The antibody Fv described here covers a patch of a bacterial toxin where an acidic helix and its neighbouring loop meet strands bearing hydrophobic side chains. The patch also takes in residues near both ends of the toxin chain.

Target toxin: MHEWDYAFDPNKNAWLIRERGVSFEQIIALIEDGYLIQVLEHHDRKRYPNQLLYEVDVNGYVYVVPVVRVDQTLFLKTIYPSRKATRNRMKGRTS

Starting design: VH: EVQLVESGGGLVQPGGSLRLSCAASGYIIEFFPVHWVRQAPGKGLEWVARVYGRTGSTSYNQKFKGRFTLSVDNSKNTAYLQMNSLRAEDTAVYYCARLPIPWWGQGTLVTVSS VL: DIQMTQSPSSLSASVGDRVTITCRSSQSLTSEYGYERLHWYQQKPGKAPKLLIYTASNLSSGVPSRFSGSGSGTDFTLTISSLQPEDFATYFCSQFSSDRGTFGQGTKVEIK

A model of the two together, with the target as the first chain:
Amino acid sequence: MHEWDYAFDPNKNAWLIRERGVSFEQIIALIEDGYLIQVLEHHDRKRYPNQLLYEVDVNGYVYVVPVVRVDQTLFLKTIYPSRKATRNRMKGRTS
Amino acid sequence: EVQLVESGGGLVQPGGSLRLSCAASGYIIEFFPVHWVRQAPGKGLEWVARVYGRTGSTSYNQKFKGRFTLSVDNSKNTAYLQMNSLRAEDTAVYYCARLPIPWWGQGTLVTVSS
Amino acid sequence: DIQMTQSPSSLSASVGDRVTITCRSSQSLTSEYGYERLHWYQQKPGKAPKLLIYTASNLSSGVPSRFSGSGSGTDFTLTISSLQPEDFATYFCSQFSSDRGTFGQGTKVEIK
């Protein structure tokens, strides 16, 4: 049973698989298995008030997944690795 | 900083009820599952149940089905474990946690004794 | 339900020894994306558990490199390469799927 109705652009997903070796389906599975580490608000809340940044642990490396929440649907925008988020997590005591 | 704080434990007679609370700070419980794990004195860890904060969706260890109920109040950033029809074998420290990549609370002791 | 069985139930070892603990699950813990849903926790008396290893082999933040994990599918191993006095504890394997969580019965490690 999923927490959300997940949605994404199939063309973006194909690009991600080809260019970054990750998929939205993989990210969804990781979120549902408890590898979501952090949820941050978008830094430009005036322009993107409904957009959040999900940080997901993928084999020990942190990927950022911008999402938009509409009712019960979570729309995943893209997936990119984050050296900063990975480094912050590896410090051990950073909240 | 992230904290999970359990409360509501205590002494209760067999057949009685208790409600445990898990107050979260430093993150928004709505986005994450809350797990309950218990440990009887001198025994191992036993997974009790999990609730998702956004939907209230639950999953229970079948052993406790019908006696224990989880809920979440997102406005208080707090999860609850309602325990009914308690038995002596339910005596344990009860932890709330975010798992597998965790924060754990300190635990609250429930003692069921006649 | 997934059952998880650890071996041994307890052991005594000296500082500097190599210690190996195994965990066997009744069903494969390998996800369709290749990661293992198997985790190791350490618990000291009177304390909440602490994550050591997640997804079978990833070391949690701040955990010393003498801890390592390996295995896949149904058979998993936690290794402490050189036991230290602070490693006196009980160790649990666990799995958490979207449906259910399970802990192994635990392995108590005592320092001689």

All structures and binding changes here are a computer model's predictions, not observations. Numbering is sequential along each chain. Each variant is compared with the parent, the best design so far, which stays unless its replacement is stated.

Problem: Heavy-chain F31 rests on target V39, L52 and R69, heavy-chain R54 meets target E3 and W4, and light-chain D99 has no steady partner. Do F31I, R54K and D99T tighten or loosen binding?

Solution: Seemingly neither, by prediction. I31 keeps only V39, while K54 adds target D71 and Q72, perhaps compensating.

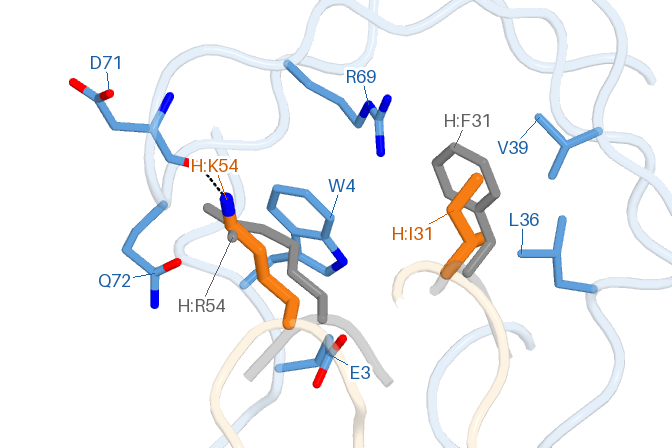
Heavy-chain R54K and F31I near target E3, W4 and V39, with old side chains gray, new ones orange and target residues blue. These views use one predicted model apiece and draw its polar contacts as dashes; the text follows the consensus of the predictions, so the two can differ.

Problem: Heavy-chain E30 forms a salt bridge with target R69, light-chain H39 lies against target Y35, and light-chain S98 grazes target E32 and D33. Would I regret ordering E30Q, H39Y and S98K?

Solution: Probably; predicted binding gets far worse. Neutral Q30 loses the bridge, K98 finds no partner, and Y39 hydrogen-bonds to target Y35. That bulkier ring may displace heavy-chain P100, which leaves the same tyrosine.

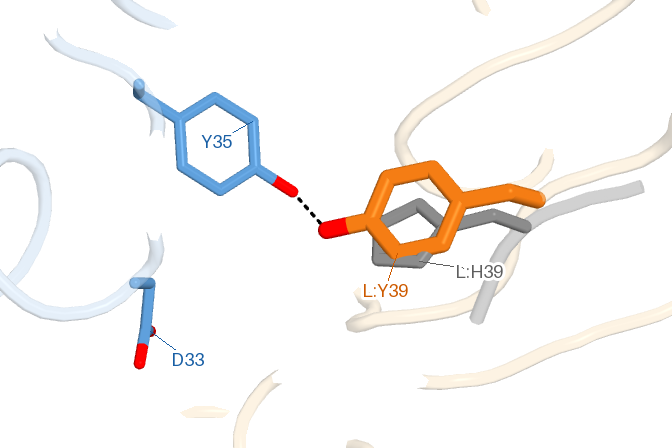
Light-chain H39Y with target D33 and Y35.

Problem: Light-chain Y33 lies on target helix residues E25, Q26 and A29. Is a variant combining Y33R with heavy-chain F31W and R54H a poorer binder than the parent?

Solution: Yes, in the model. R33 keeps only E25, so lost helix coverage may outweigh W31 reaching target W4 and H54 bonding to target R69.

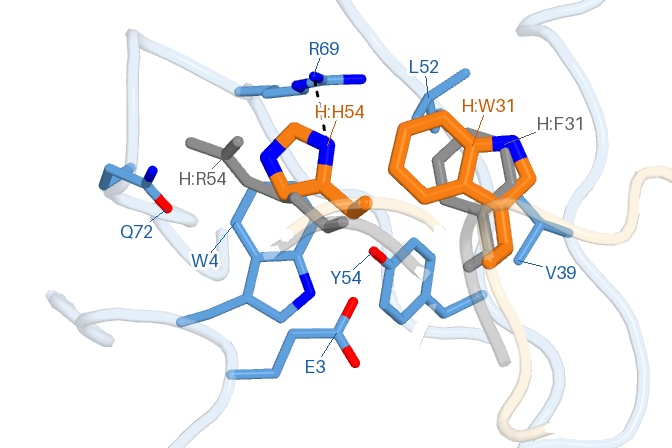
Heavy-chain R54H and F31W with target E3, W4, V39 and R69.

Problem: Light-chain Y54, in the framework, hydrogen-bonds to target D57, and heavy-chain S57 grazes target M1. Do Y54S, S57Q and light-chain D99E bring stronger binding?

Solution: No; computed binding roughly matches the parent's. None of the new residues holds a steady contact, but heavy-chain I101 gains a backbone bond to target R93, possibly offsetting the loss.

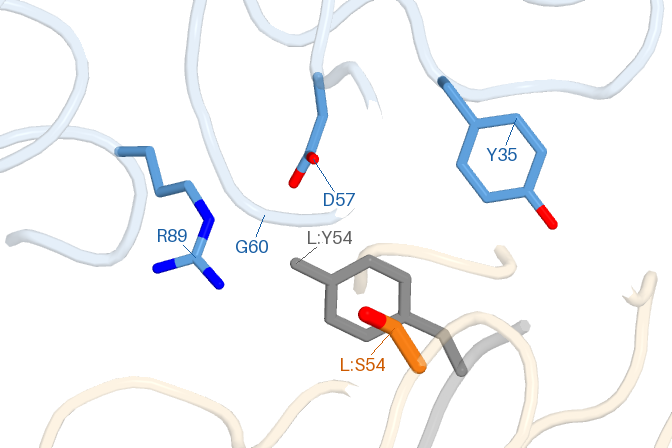
Light-chain Y54S with target Y35, D57, G60 and R89.

Problem: Heavy-chain P33 has no steady contact, and heavy-chain Y52 rests on target E3. Do P33K, Y52F and light-chain Y33F, on the helix, improve binding?

Solution: Yes, predicted binding improves, and this variant becomes the parent. K33 forms a salt bridge with E3 and bonds to the target's E32 backbone. F52 adds target W4, and F33 keeps the helix contacts. A positive charge plausibly suits this acidic spot, though no replacement is tested alone.

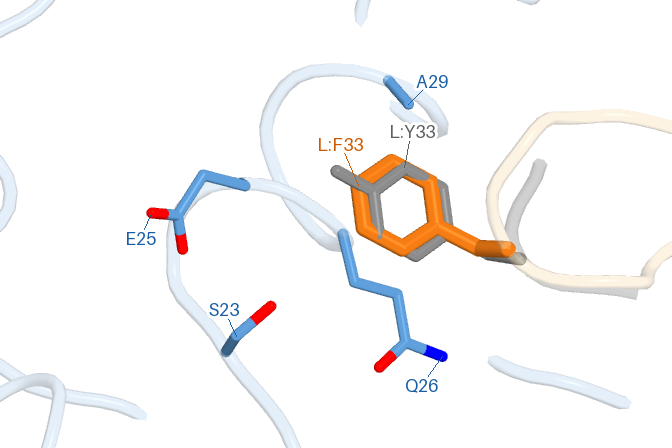
Light-chain Y33F with target E25, Q26 and A29.

Problem: Heavy-chain F31 and F52 now both touch target W4, and light-chain Y54 meets target Y35 and D57. With F31W, F52W and Y54H, would binding get stronger?

Solution: No, it is expected to weaken. W31 adds target R69 and H54 still bonds to D57, but W52 leaves W4 and heavy-chain K33 stops packing against target E3. Two tryptophans may crowd this corner.

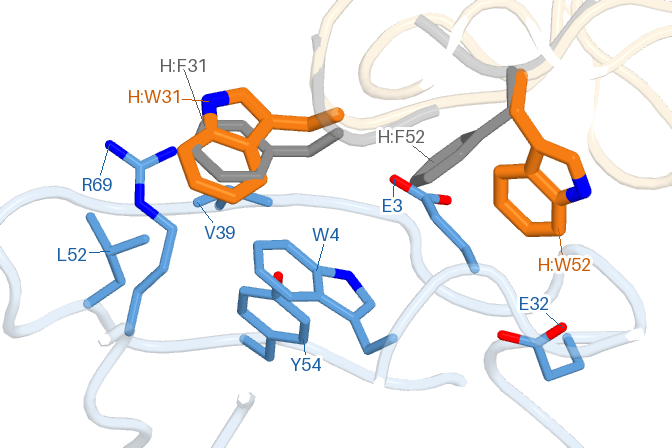
Heavy-chain F31W and F52W with target E3, W4, E32 and V39.

Problem: Heavy-chain T55 grazes target E3, while light-chain S61 touches target M90 and bonds to the R89 backbone. Do T55I and S61G tighten or loosen binding?

Solution: Apparently neither, in the model. Both new residues only brush the toxin, suggesting that the serine's bond is dispensable.

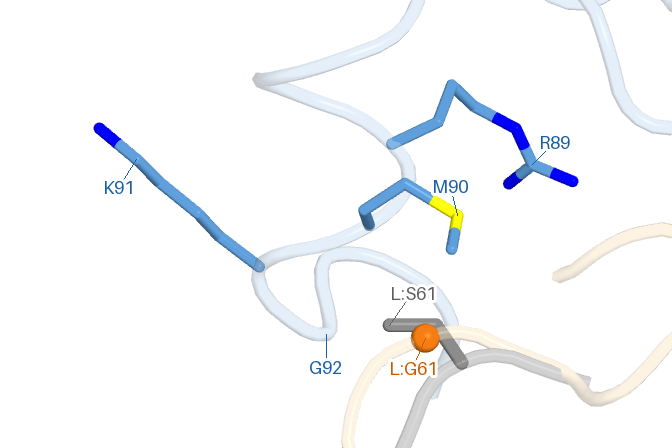
Light-chain S61G with target R89, M90 and G92.

Problem: Heavy-chain G26 makes a backbone bond to target Q38, and light-chain S97 skims target D33. Would I regret G26R and S97F together with light-chain S61T?

Solution: Not really; predicted binding is about unchanged. R26 loses its contact, T61 keeps the bond to target R89, and F97 stays peripheral, so the added bulk seems to find little use.

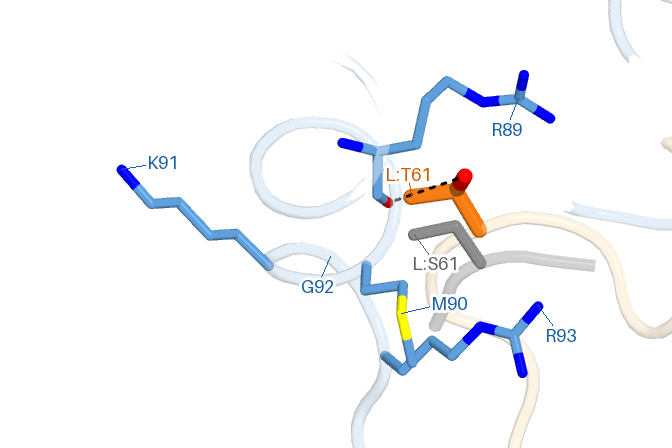
Light-chain S61T with target R89, M90 and R93.

Problem: Light-chain F33 covers target E25, Q26 and A29, and light-chain N58 hydrogen-bonds to target N59. Do F33W and N58D make a poorer binder?

Solution: Yes, by prediction. W33 loses A29, as arginine did, and D58 loses the bond. The larger ring may fit the helix less well, and the new charge may be unwelcome near target D57.

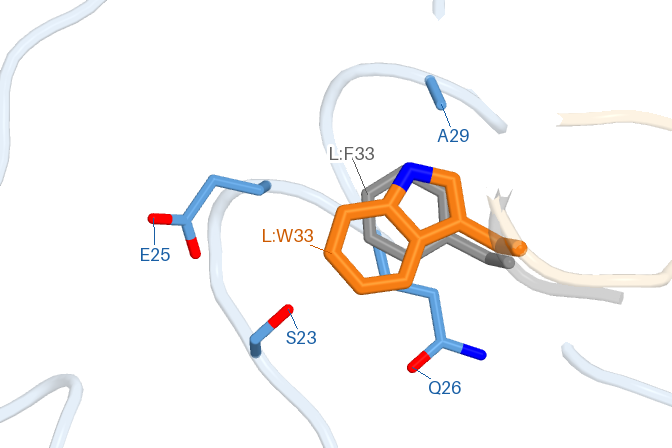
Light-chain F33W with target E25, Q26 and A29.

Problem: Heavy-chain I29 has no steady contact, and light-chain E36 only grazes target Y35. Do I29F and E36N bring stronger binding?

Solution: Yes, stronger binding is predicted, and both are carried into the new parent. Neither gains a contact, but heavy-chain I28 reaches target V39, F31 reaches target Y54, and R50 forms a salt bridge with target E3. The loops may settle differently, and shedding a negative charge may help against an acidic surface.

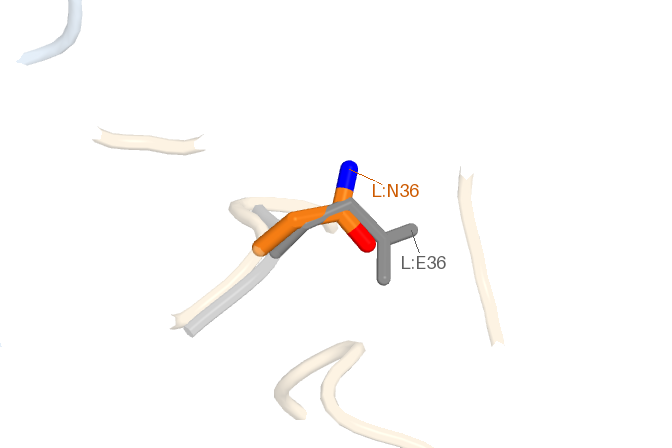
Light-chain E36N, with no target residue close enough to be drawn.

Problem: Heavy-chain Y27 brushes target Q38, and light-chain N36 brushes target Y35. Do Y27N and N36D improve binding?

Solution: No, modelled binding declines. N27 loses its contact and D36 stays marginal, while heavy-chain I28, F31 and F32 each shed a contact. Y27 may support that loop, or the restored negative charge may be unfavorable.

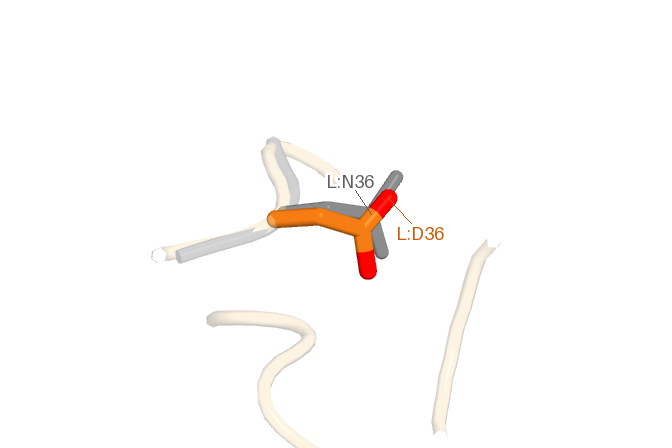
Light-chain N36D, with no target residue near enough to show.

Problem: Heavy-chain I28 lies on target V39 and E41, and light-chain Y54 now bonds to target D57 and R89. With I28L and Y54V, would binding get stronger?

Solution: No, it is expected to stay about the same. L28 preserves its contacts, while V54 gives up both bonds and rests on target Y35. Those bonds appear optional.

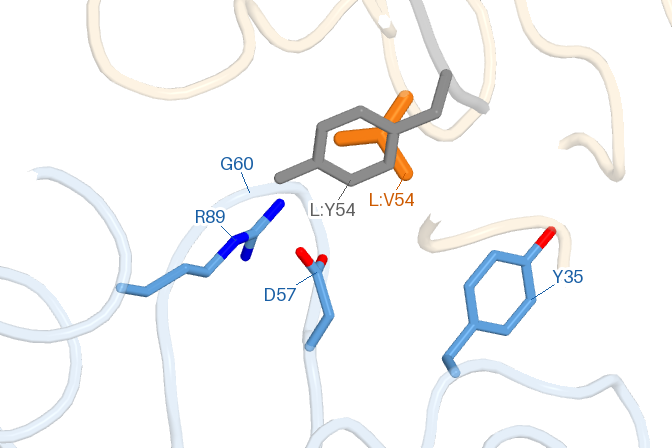
Light-chain Y54V with target Y35, D57 and R89.

Problem: Light-chain Y35 packs against target L30, D33 and Y35, bonding to D33 and the A29 backbone. Does Y35F with heavy-chain Y27F tighten or loosen binding?

Solution: Neither, by the look of the prediction. F27 still grazes target Q38. F35 loses both bonds but covers A29, L30 and Y35, so the ring probably matters more than the hydroxyl.

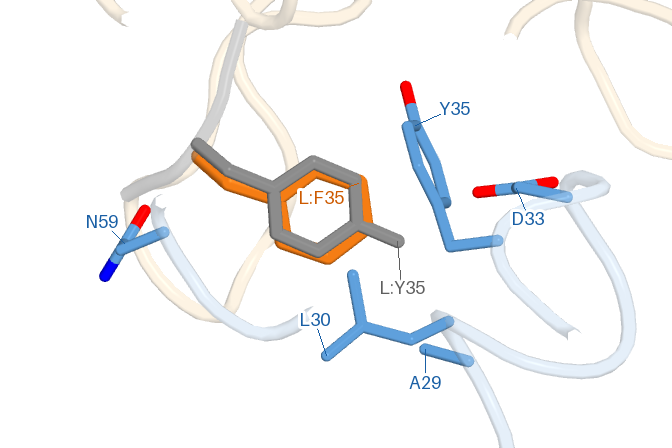
Light-chain Y35F with target A29, L30, D33 and Y35.

Problem: Heavy-chain F31 spans target W4, V39, L52 and Y54, heavy-chain K33 meets target E3 and E32, and heavy-chain P102 makes a backbone bond to target R93. Would I regret F31I, K33N and P102E?

Solution: Probably; computed binding gets worse. I31 keeps only V39 and N33 has no steady partner, losses that a salt bridge from E102 to R93 apparently cannot repay.

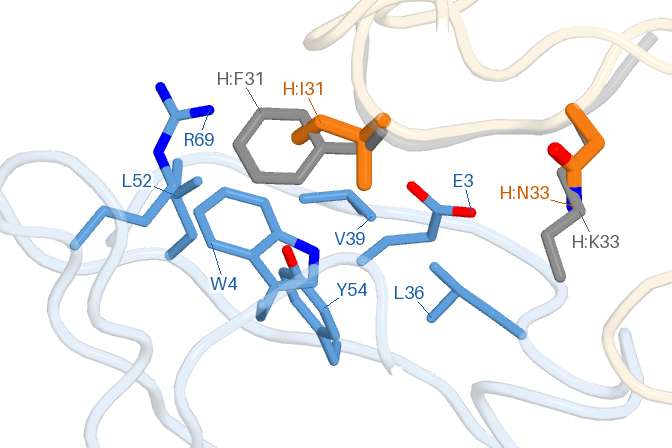
Heavy-chain F31I and K33N with target E3, W4, V39 and L52.

Problem: Heavy-chain I101 nestles among target Y35, I37, D57 and R93. Does I101R with heavy-chain Y27F make a poorer binder?

Solution: No, a roughly equivalent one is predicted. R101 trades its packing for a salt bridge with D57, seemingly an even exchange.

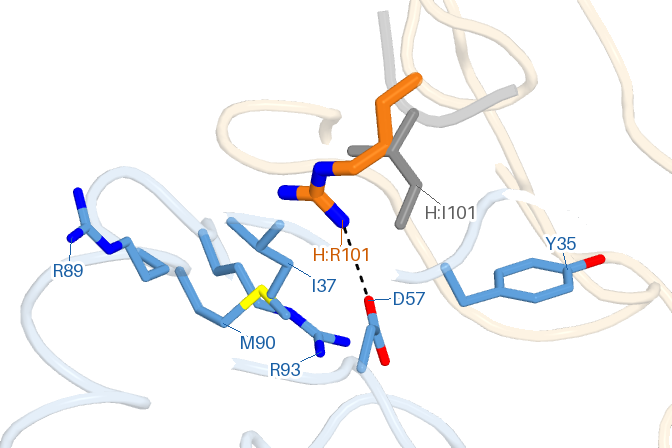
Heavy-chain I101R with target Y35, I37, D57 and R93.

Problem: Heavy-chain F31 sits in the target's hydrophobic cluster, and light-chain Y54 bonds to target D57 and R89. Do F31Y and Y54F bring stronger binding?

Solution: No; modelled binding is about level. Y31 keeps the cluster and adds a bond to target R69, while F54 loses its bonds but still covers target D57 and G60. Keeping both rings may be enough.

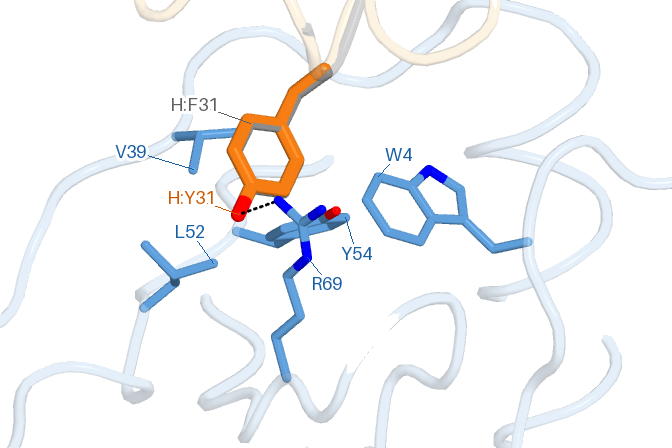
Heavy-chain F31Y with target W4, V39, L52, Y54 and R69.

Problem: Heavy-chain R98 bonds to the backbone of target I37, close to the like-charged R93. Do R98Y and heavy-chain T55Y, beside target E3, improve binding?

Solution: No, predicted binding declines sharply. Y98 has no steady contact, and Y55 takes over target Q72 from heavy-chain R54, which also loses its bond to E3. Losing the central arginine is a likely cause, but is not isolated.

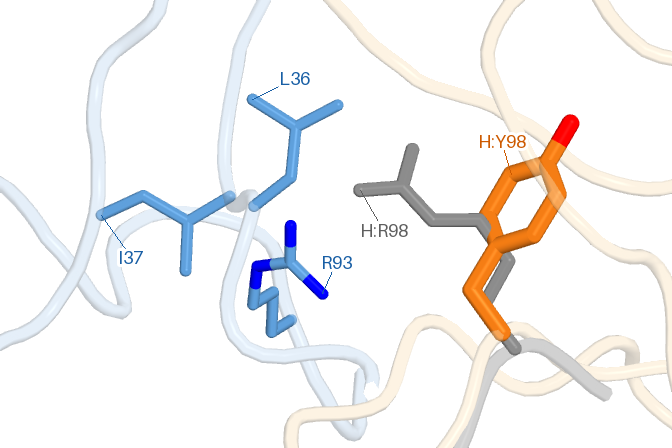
Heavy-chain R98Y with target L36, I37 and R93.

Problem: Heavy-chain F31, T55 and P102 meet the target's hydrophobic cluster, E3 and R93 respectively. With F31V, T55G and P102Y, would binding get stronger?

Solution: No, it is expected to weaken. V31 reaches only target V39, G55 has no steady contact, and Y102 keeps the backbone bond. Valine may underfill the site, although similarly reduced contact was tolerated when F31I came with R54K and D99T.

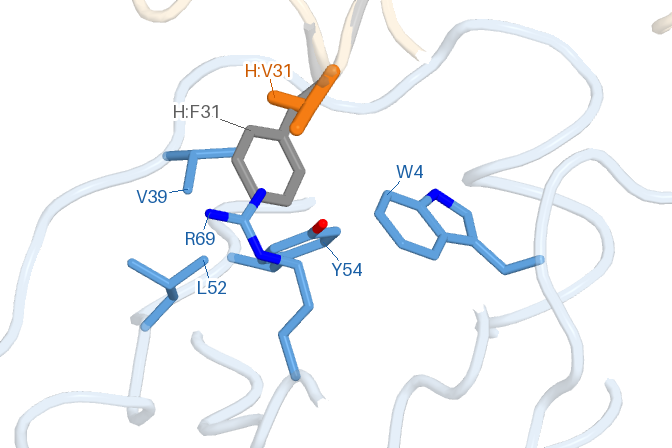
Heavy-chain F31V with target W4, V39, L52 and Y54.

The best design carries heavy-chain I29F, P33K and Y52F with light-chain Y33F and E36N. It is predicted to bind far better than the start, and its modelled interface is confident.

Final design: VH: EVQLVESGGGLVQPGGSLRLSCAASGYIFEFFKVHWVRQAPGKGLEWVARVFGRTGSTSYNQKFKGRFTLSVDNSKNTAYLQMNSLRAEDTAVYYCARLPIPWWGQGTLVTVSS VL: DIQMTQSPSSLSASVGDRVTITCRSSQSLTSEFGYNRLHWYQQKPGKAPKLLIYTASNLSSGVPSRFSGSGSGTDFTLTISSLQPEDFATYFCSQFSSDRGTFGQGTKVEIK

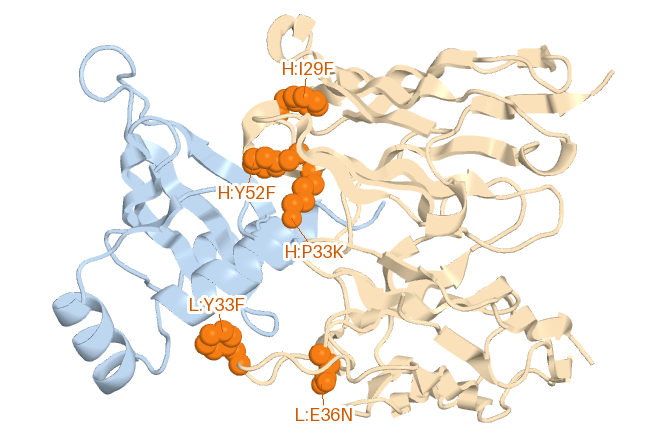
The final complex, with the target pale blue, the binder pale orange and side chains differing from the start as orange spheres.

The predictions favor phenylalanine or tyrosine at heavy-chain 31 against target W4, V39, L52 and Y54, and similar rings at light-chain 33 and 35 along the helix. They favor heavy-chain K33 and R50 near target E3, with F52 beside W4. They also favor keeping heavy-chain R98 at the target's I37 backbone, heavy-chain E30 opposite target R69, and light-chain H39 against target Y35. Heavy-chain F32 on the strand and light-chain R37 at target D33 contribute contacts but are never varied.

Heavy-chain F29 and a neutral light-chain 36 seem to help indirectly, while light-chain 54 and 61 look tolerant. The predictions discourage tryptophan at heavy-chain 31 or 52 and light-chain 33, arginine at light-chain 33, and aspartate at light-chain 36 or 58. Every variant combines replacements, so each of these preferences remains an inference.